# A minibinder interface on a TonB C-terminal domain

The binder covered a face of β-strands on the target, together with adjoining loops and a helical segment near the N-terminus. The target was a TonB C-terminal domain-containing protein from Verrucomicrobiota, and the binder was an 87-residue miniprotein with three helices and a short C-terminal strand.

Target sequence: MTMSRAKALAINAPRPQYPYEARSRHVTGSGVCVVTVDAASGNVTGASMTQSIGNSMLDDAALSAFRQWRFRPGTVSKVSIPITFTMTGASY

Starting binder sequence: MSKKEFNKFLDFFYKFALNEMRENGVSRKKRRRFKRKYRRLRRRAKRRFRKLGGSESKKDNHFSKVKVKIDKLLVLALGDKAFILFA

All structures and effects on binding described here were predicted by computation, and none was measured at the bench. Each variant was built on, and compared with, the incumbent, meaning the best design up to that point. All swaps were in the binder.

## Helix 1 and the C-terminal strand

The first variant was F12R/R36K/S64M. F12, in helix 1, lay against target S30, G31 and V32, whereas R36 in helix 2 and S64 in helix 3 had no stable partners. The swaps were predicted to reduce affinity for the target. No reliable binding pose emerged. Replacing an interface ring with a charged side chain was the likeliest cause, although the three effects could not be separated.

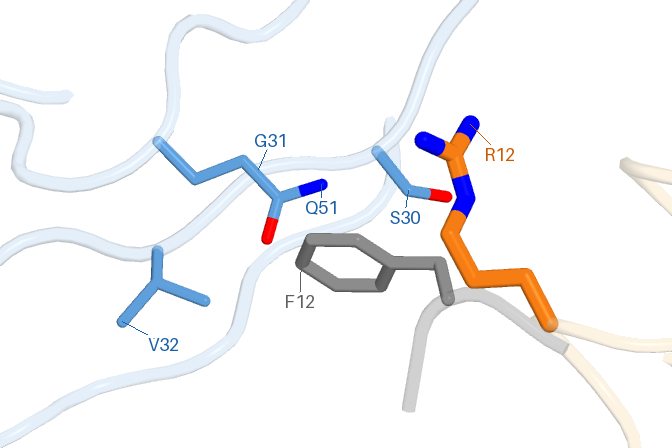
F12R beside target S30, G31, V32 and Q51, with the old side chain in gray, the new one in orange and target residues in blue. These views use one predicted model apiece and draw its polar contacts as dashes; some don't hold up in repeat predictions, and the text doesn't count them.

F12S alone exchanged the same ring, over target S30 to V32, for a small hydroxyl side chain. With this swap, engagement with the target was expected to be impaired. The binder again could not be placed with confidence. Glycine has no side chain, so target G31 probably offered a flat patch that a ring could cover and serine could not.

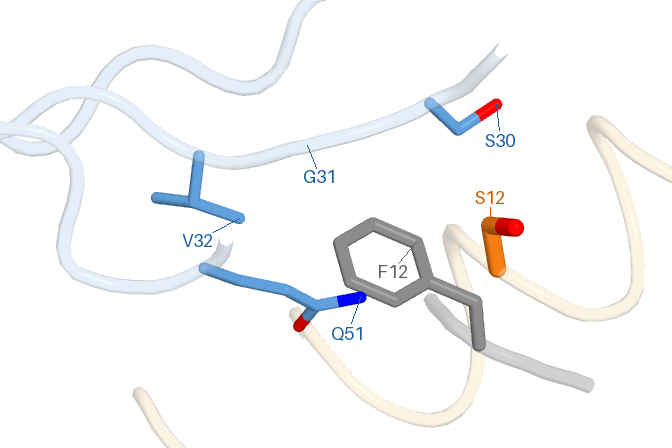
F12S with target S30, G31, V32 and Q51.

A87V enlarged the binder's last residue, which rested on target W69 and Y92 and shared a backbone hydrogen bond with Y92. Bearing this swap, the binder was predicted to bind more strongly, and it became the incumbent. The pose shifted, with V87 keeping both contacts to Y92 while binder L85 took over the packing against W69. Valine's preference for strands may have steadied this segment.

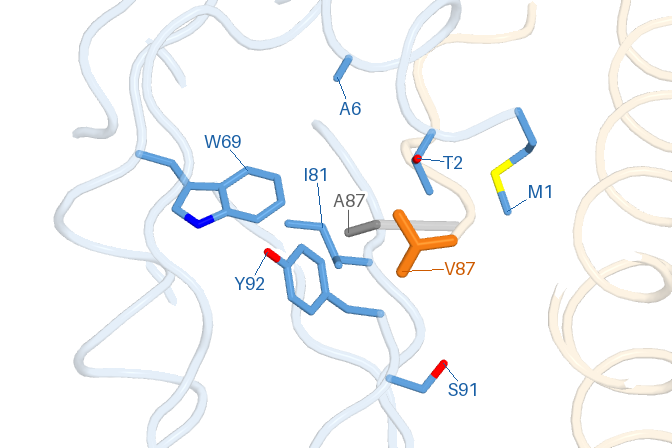
A87V with target residues including W69, I81, S91 and Y92.

F12L put an aliphatic side chain in place of the ring, which now touched target P82 as well as S30, G31 and V32. The swap lowered the predicted affinity. The complex had no dependable pose, suggesting that hydrophobicity alone was insufficient and that the ring's size or flatness mattered.

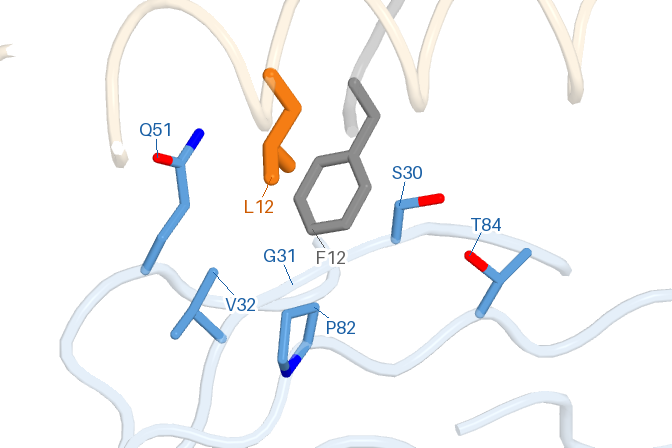
F12L with target S30, G31, V32, Q51, P82 and T84.

F9I/V75N/L85I altered three regions. F9 in helix 1 grazed target T84, V75 in helix 3 grazed target R5, and L85 in the strand lay on target W69. Once the binder took on these swaps, its modelled engagement was greatly enhanced, and all three were carried forward. I9 settled on target T84, I85 fitted against target F66, W69 and I81, and N75 only brushed target T2, S4 and R5. Binder D60 also gained a hydrogen bond to the backbone of target G89. A strand-favoring isoleucine among hydrophobic target residues offered a plausible explanation, but no swap was tested alone.

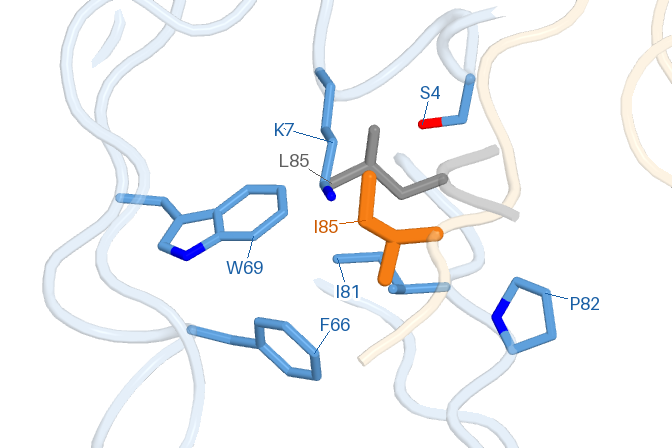
L85I with target residues including F66, W69, I81 and P82.

## The target's strand face and its margins

M1L changed the binder's first residue, which leaned on target T86. With leucine there, the binder was computed to bind less strongly. L1 made only glancing contact with target M87, although binder N75 gained packing against target R5. The branched side chain may have lacked methionine's flexible reach.

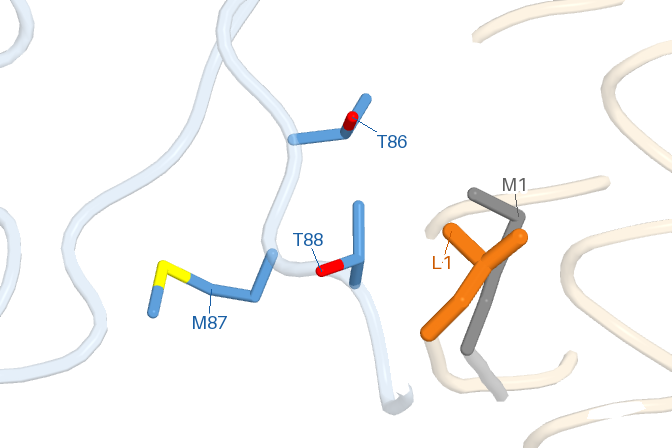
M1L with target T86, M87 and T88.

F16Q replaced a helix 1 ring that spanned target V32, S80 and P82. The swap sharply reduced predicted affinity. No convincing pose remained, probably because a flexible, polar amide was a poor cover for the nonpolar valine and proline.

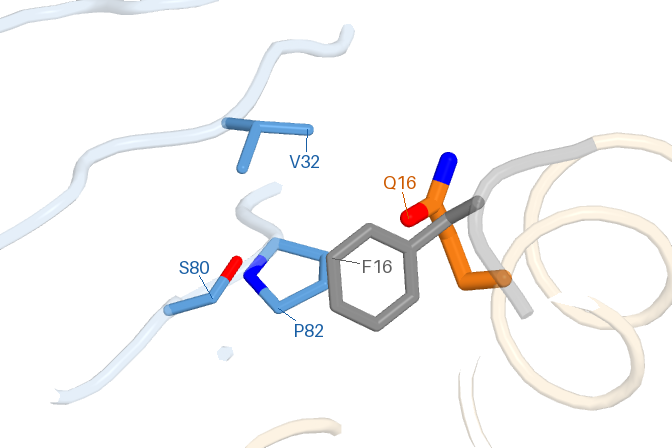
F16Q with target V32, S80 and P82.

D71T/A82Q/I85L combined two peripheral swaps with a return to leucine in the strand. D71 in helix 3 skimmed target T2, M3 and S4, loop residue A82 skimmed target R5, and I85 sat against target F66, W69 and I81. With these swaps, engagement was expected to be severely impaired. In a shifted pose, T71 had no lasting partner and Q82 lightly touched target K78, V79 and S80. L85 met target A6, W69 and V79 and paired with the backbone of S80. Binder F83 and F86 gained packing, but D60 lost target T88 and G89, and V87 lost target P16. The result was consistent with a preference for isoleucine at position 85, without isolating it.

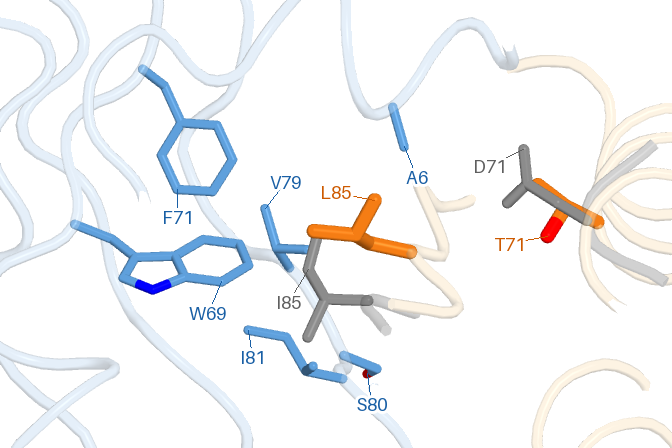
I85L and D71T with target A6, W69, F71, V79, S80 and I81.

The next variant was E20H/V68Y/F86E. E20 in helix 1 hydrogen-bonded to target S80, V68 in helix 3 rested on target M1, and F86 in the strand just reached target R15. Bearing these swaps, the binder was predicted to bind with about unchanged strength, and the incumbent was retained. The pose moved so that H20 only grazed target S80, Y68 lay on target T2, and E86 formed backbone hydrogen bonds with target S77 and K78. These and other new contacts may have offset those lost by binder I9, D60 and V87.

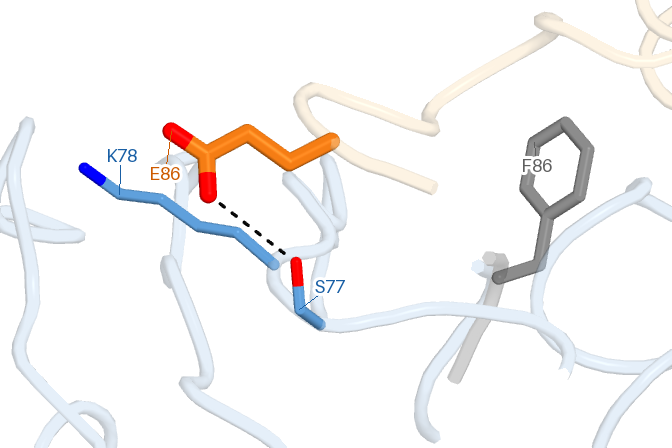
F86E with target S77 and K78.

## Helix 1, helix 3 and the loop before the strand

F12S/D60H/F83Q removed two rings and a carboxylate. F12 covered target S30 to V32 and P82, while D60 in helix 3 touched target T88 and hydrogen-bonded to the G89 backbone. Loop residue F83 lay loosely near target R5, A6, V79, S80 and P82. The swaps greatly reduced computed affinity, and the binder could not be positioned reliably. F12S had been unfavorable by itself and probably contributed, while the roles of the other two were unresolved.

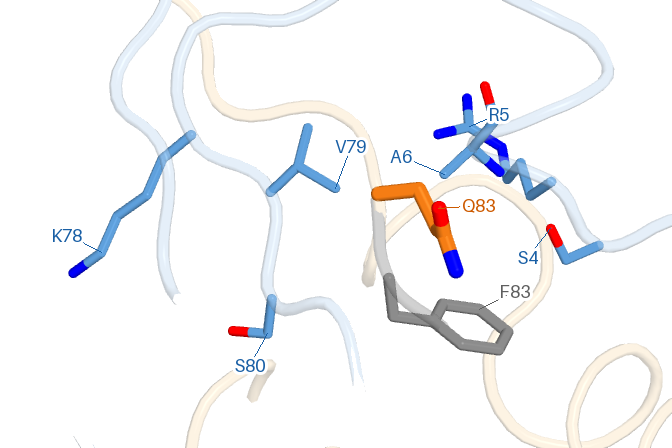
F83Q with target S4, R5, A6, K78, V79 and S80.

F12Y/D60N/F86P altered the same F12 and D60 contacts, along with F86, which lightly touched target R15. If the binder took on these swaps, its engagement was predicted to be badly impaired. There was no trustworthy pose to inspect. Tyrosine's hydroxyl might have fitted poorly, asparagine removed a charge, and proline lacks the backbone NH used in strand pairing. Any of these could have been responsible.

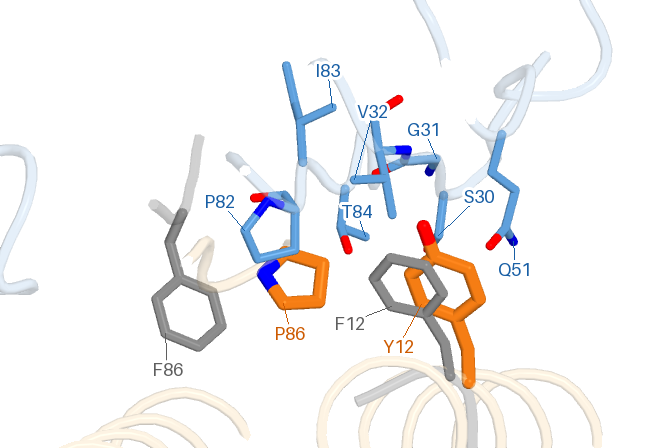
F12Y and F86P with target residues including S30, G31, V32, P82 and T84.

F13V shortened the helix 1 side chain that lay against target P82. Bearing valine, the binder was modelled as binding less strongly. V13 made no persistent contact, and binder E20 lost its hydrogen bond to target S80, although binder E5 gained packing on target T86. Aromatic rings pack well against proline, and valine was probably too short to substitute.

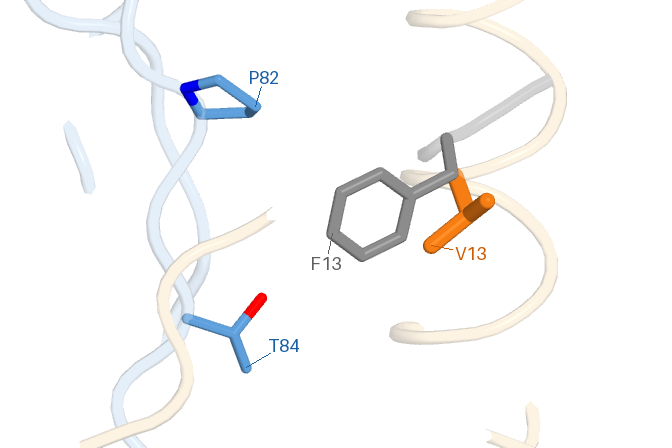
F13V with target P82 and T84.

D80E added a methylene to an acidic loop residue that scarcely reached target R5. The swap enhanced predicted affinity, and this variant became the incumbent. E80 packed against R5 and formed a salt bridge with it, and nearby binder F83 gained contact with target F71. The extra length apparently brought the same negative charge within range of the arginine.

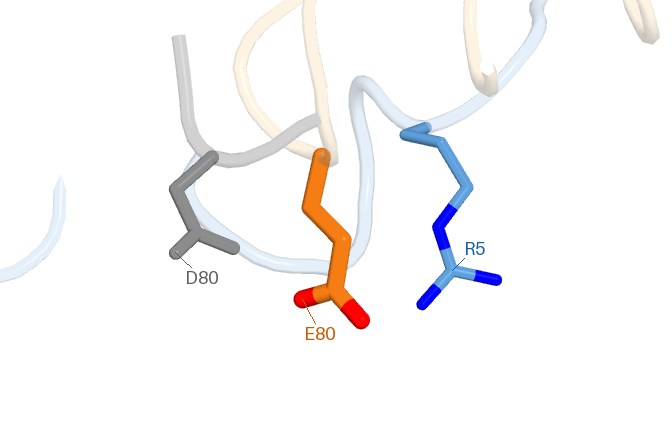
D80E with target R5.

## The helix and strand contacts around target P82

The next variant was F16S/N75D/F86L. F16 lay across target V32, S80 and P82, and N75 brushed target R5. F86 now rested on target T84 and made a backbone hydrogen bond to target R15. With these swaps, engagement was expected to be strongly impaired. In the shifted pose, D75 formed a salt bridge with target R5 and hydrogen bonds to T2 and S4. However, S16 retained only target P82, L86 had no stable partner, and binder E5 and E20 lost their hydrogen bonds. The new polar contacts seemingly could not compensate for the two missing rings.

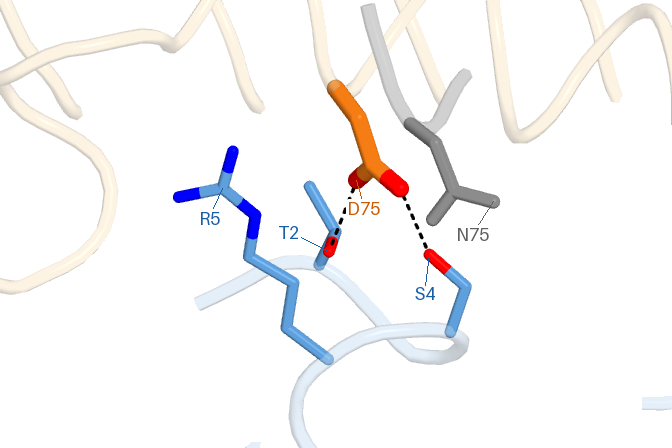
N75D with target T2, S4 and R5.

F12H introduced a smaller, polar ring where phenylalanine touched target S30, G31, V32, Q51 and P82. Bearing this swap, the binder was predicted to bind far less strongly. H12 hydrogen-bonded to the backbone of target G31 but packed only on S30 and G31, and binder E5, D60 and F63 each lost a contact. Together with the earlier swaps here, this suggested that the site favored a broad, wholly nonpolar ring.

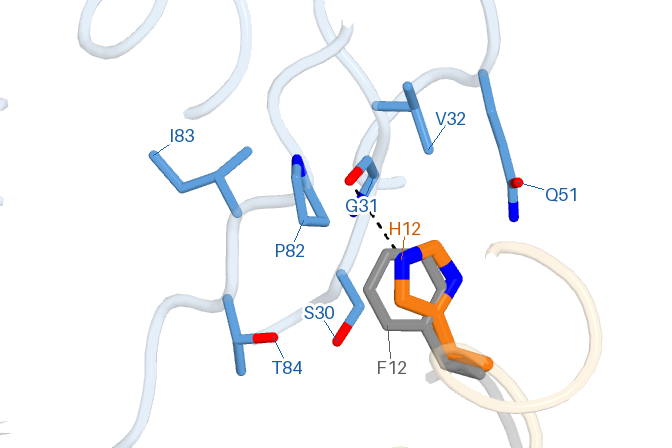
F12H with target residues including S30, G31, V32, Q51 and P82.

F13D placed a carboxylate where the ring had met target P82. The swap markedly reduced predicted affinity and left no credible pose. Like valine, aspartate probably could not cover the proline, and it also brought a charge to a nonpolar contact.

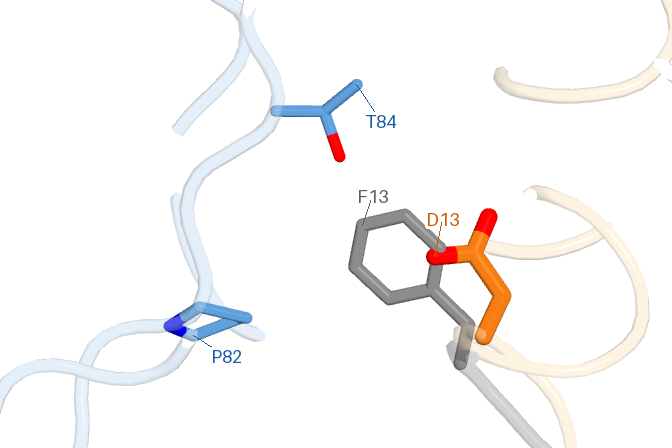
F13D with target P82 and T84.

I84N/F86S/V87W changed the binder's tail. I84 grazed target M3 and P82, and F86 engaged target R15 and T84. V87 by now nestled among target P16, Y18, I83 and F85, with backbone hydrogen bonds to target T84 and T86. Once the binder took on these swaps, its modelled engagement was impaired. The pose shifted, leaving N84 without a steady partner, S86 at target V76 and S77, and W87 on target T75. Tryptophan may have been too bulky for valine's site, although the other swaps could also have loosened the strand.

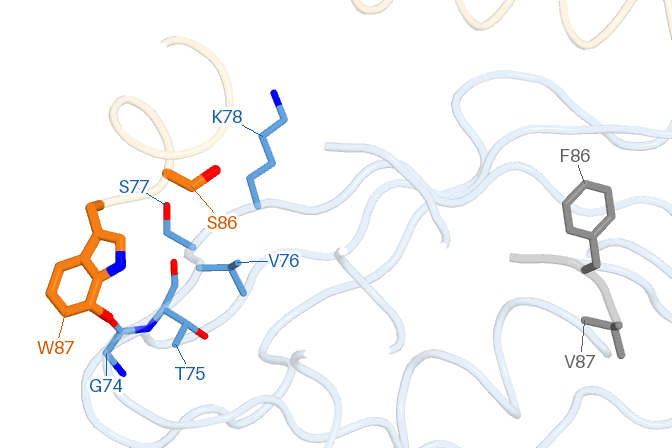
V87W and F86S with target G74, T75, V76, S77 and K78.

## The interface as a whole

The best design carried F9I/V75N/D80E/L85I/A87V and was predicted to bind far more strongly than the starting binder, with a confidently modelled interface.

Final binder sequence: MSKKEFNKILDFFYKFALNEMRENGVSRKKRRRFKRKYRRLRRRAKRRFRKLGGSESKKDNHFSKVKVKIDKLLNLALGEKAFIIFV

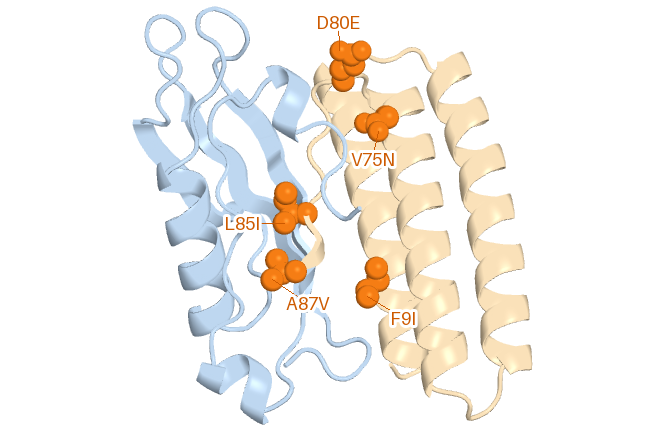
The whole final complex, with the target in pale blue, the binder in pale orange and side chains that differ from the start as orange spheres.

On helix 1, the predictions favored phenylalanines at binder positions 12, 13 and 16, covering the target's strand face around G31, V32 and P82. In the binder's strand, they favored β-branched hydrophobic residues, with I85 against target F66 and W69, V87 against target P16, Y18, I83 and F85, and backbone pairing to target P82, T84 and T86. The evidence for I85 came only from combined swaps.

In the binder's loop, glutamate at position 80 was preferred to aspartate opposite target R5, and F83 occupied a hydrophobic site that included target L9, W69 and F71. Hydrogen bonds from binder E5, E20 and D60, and packing by I9, F63 and F86, completed the interface. The predictions argued most clearly against smaller, polar or charged replacements for the three helix 1 rings, even when new hydrogen bonds formed, and more tentatively against proline or a bulky terminal residue in the strand.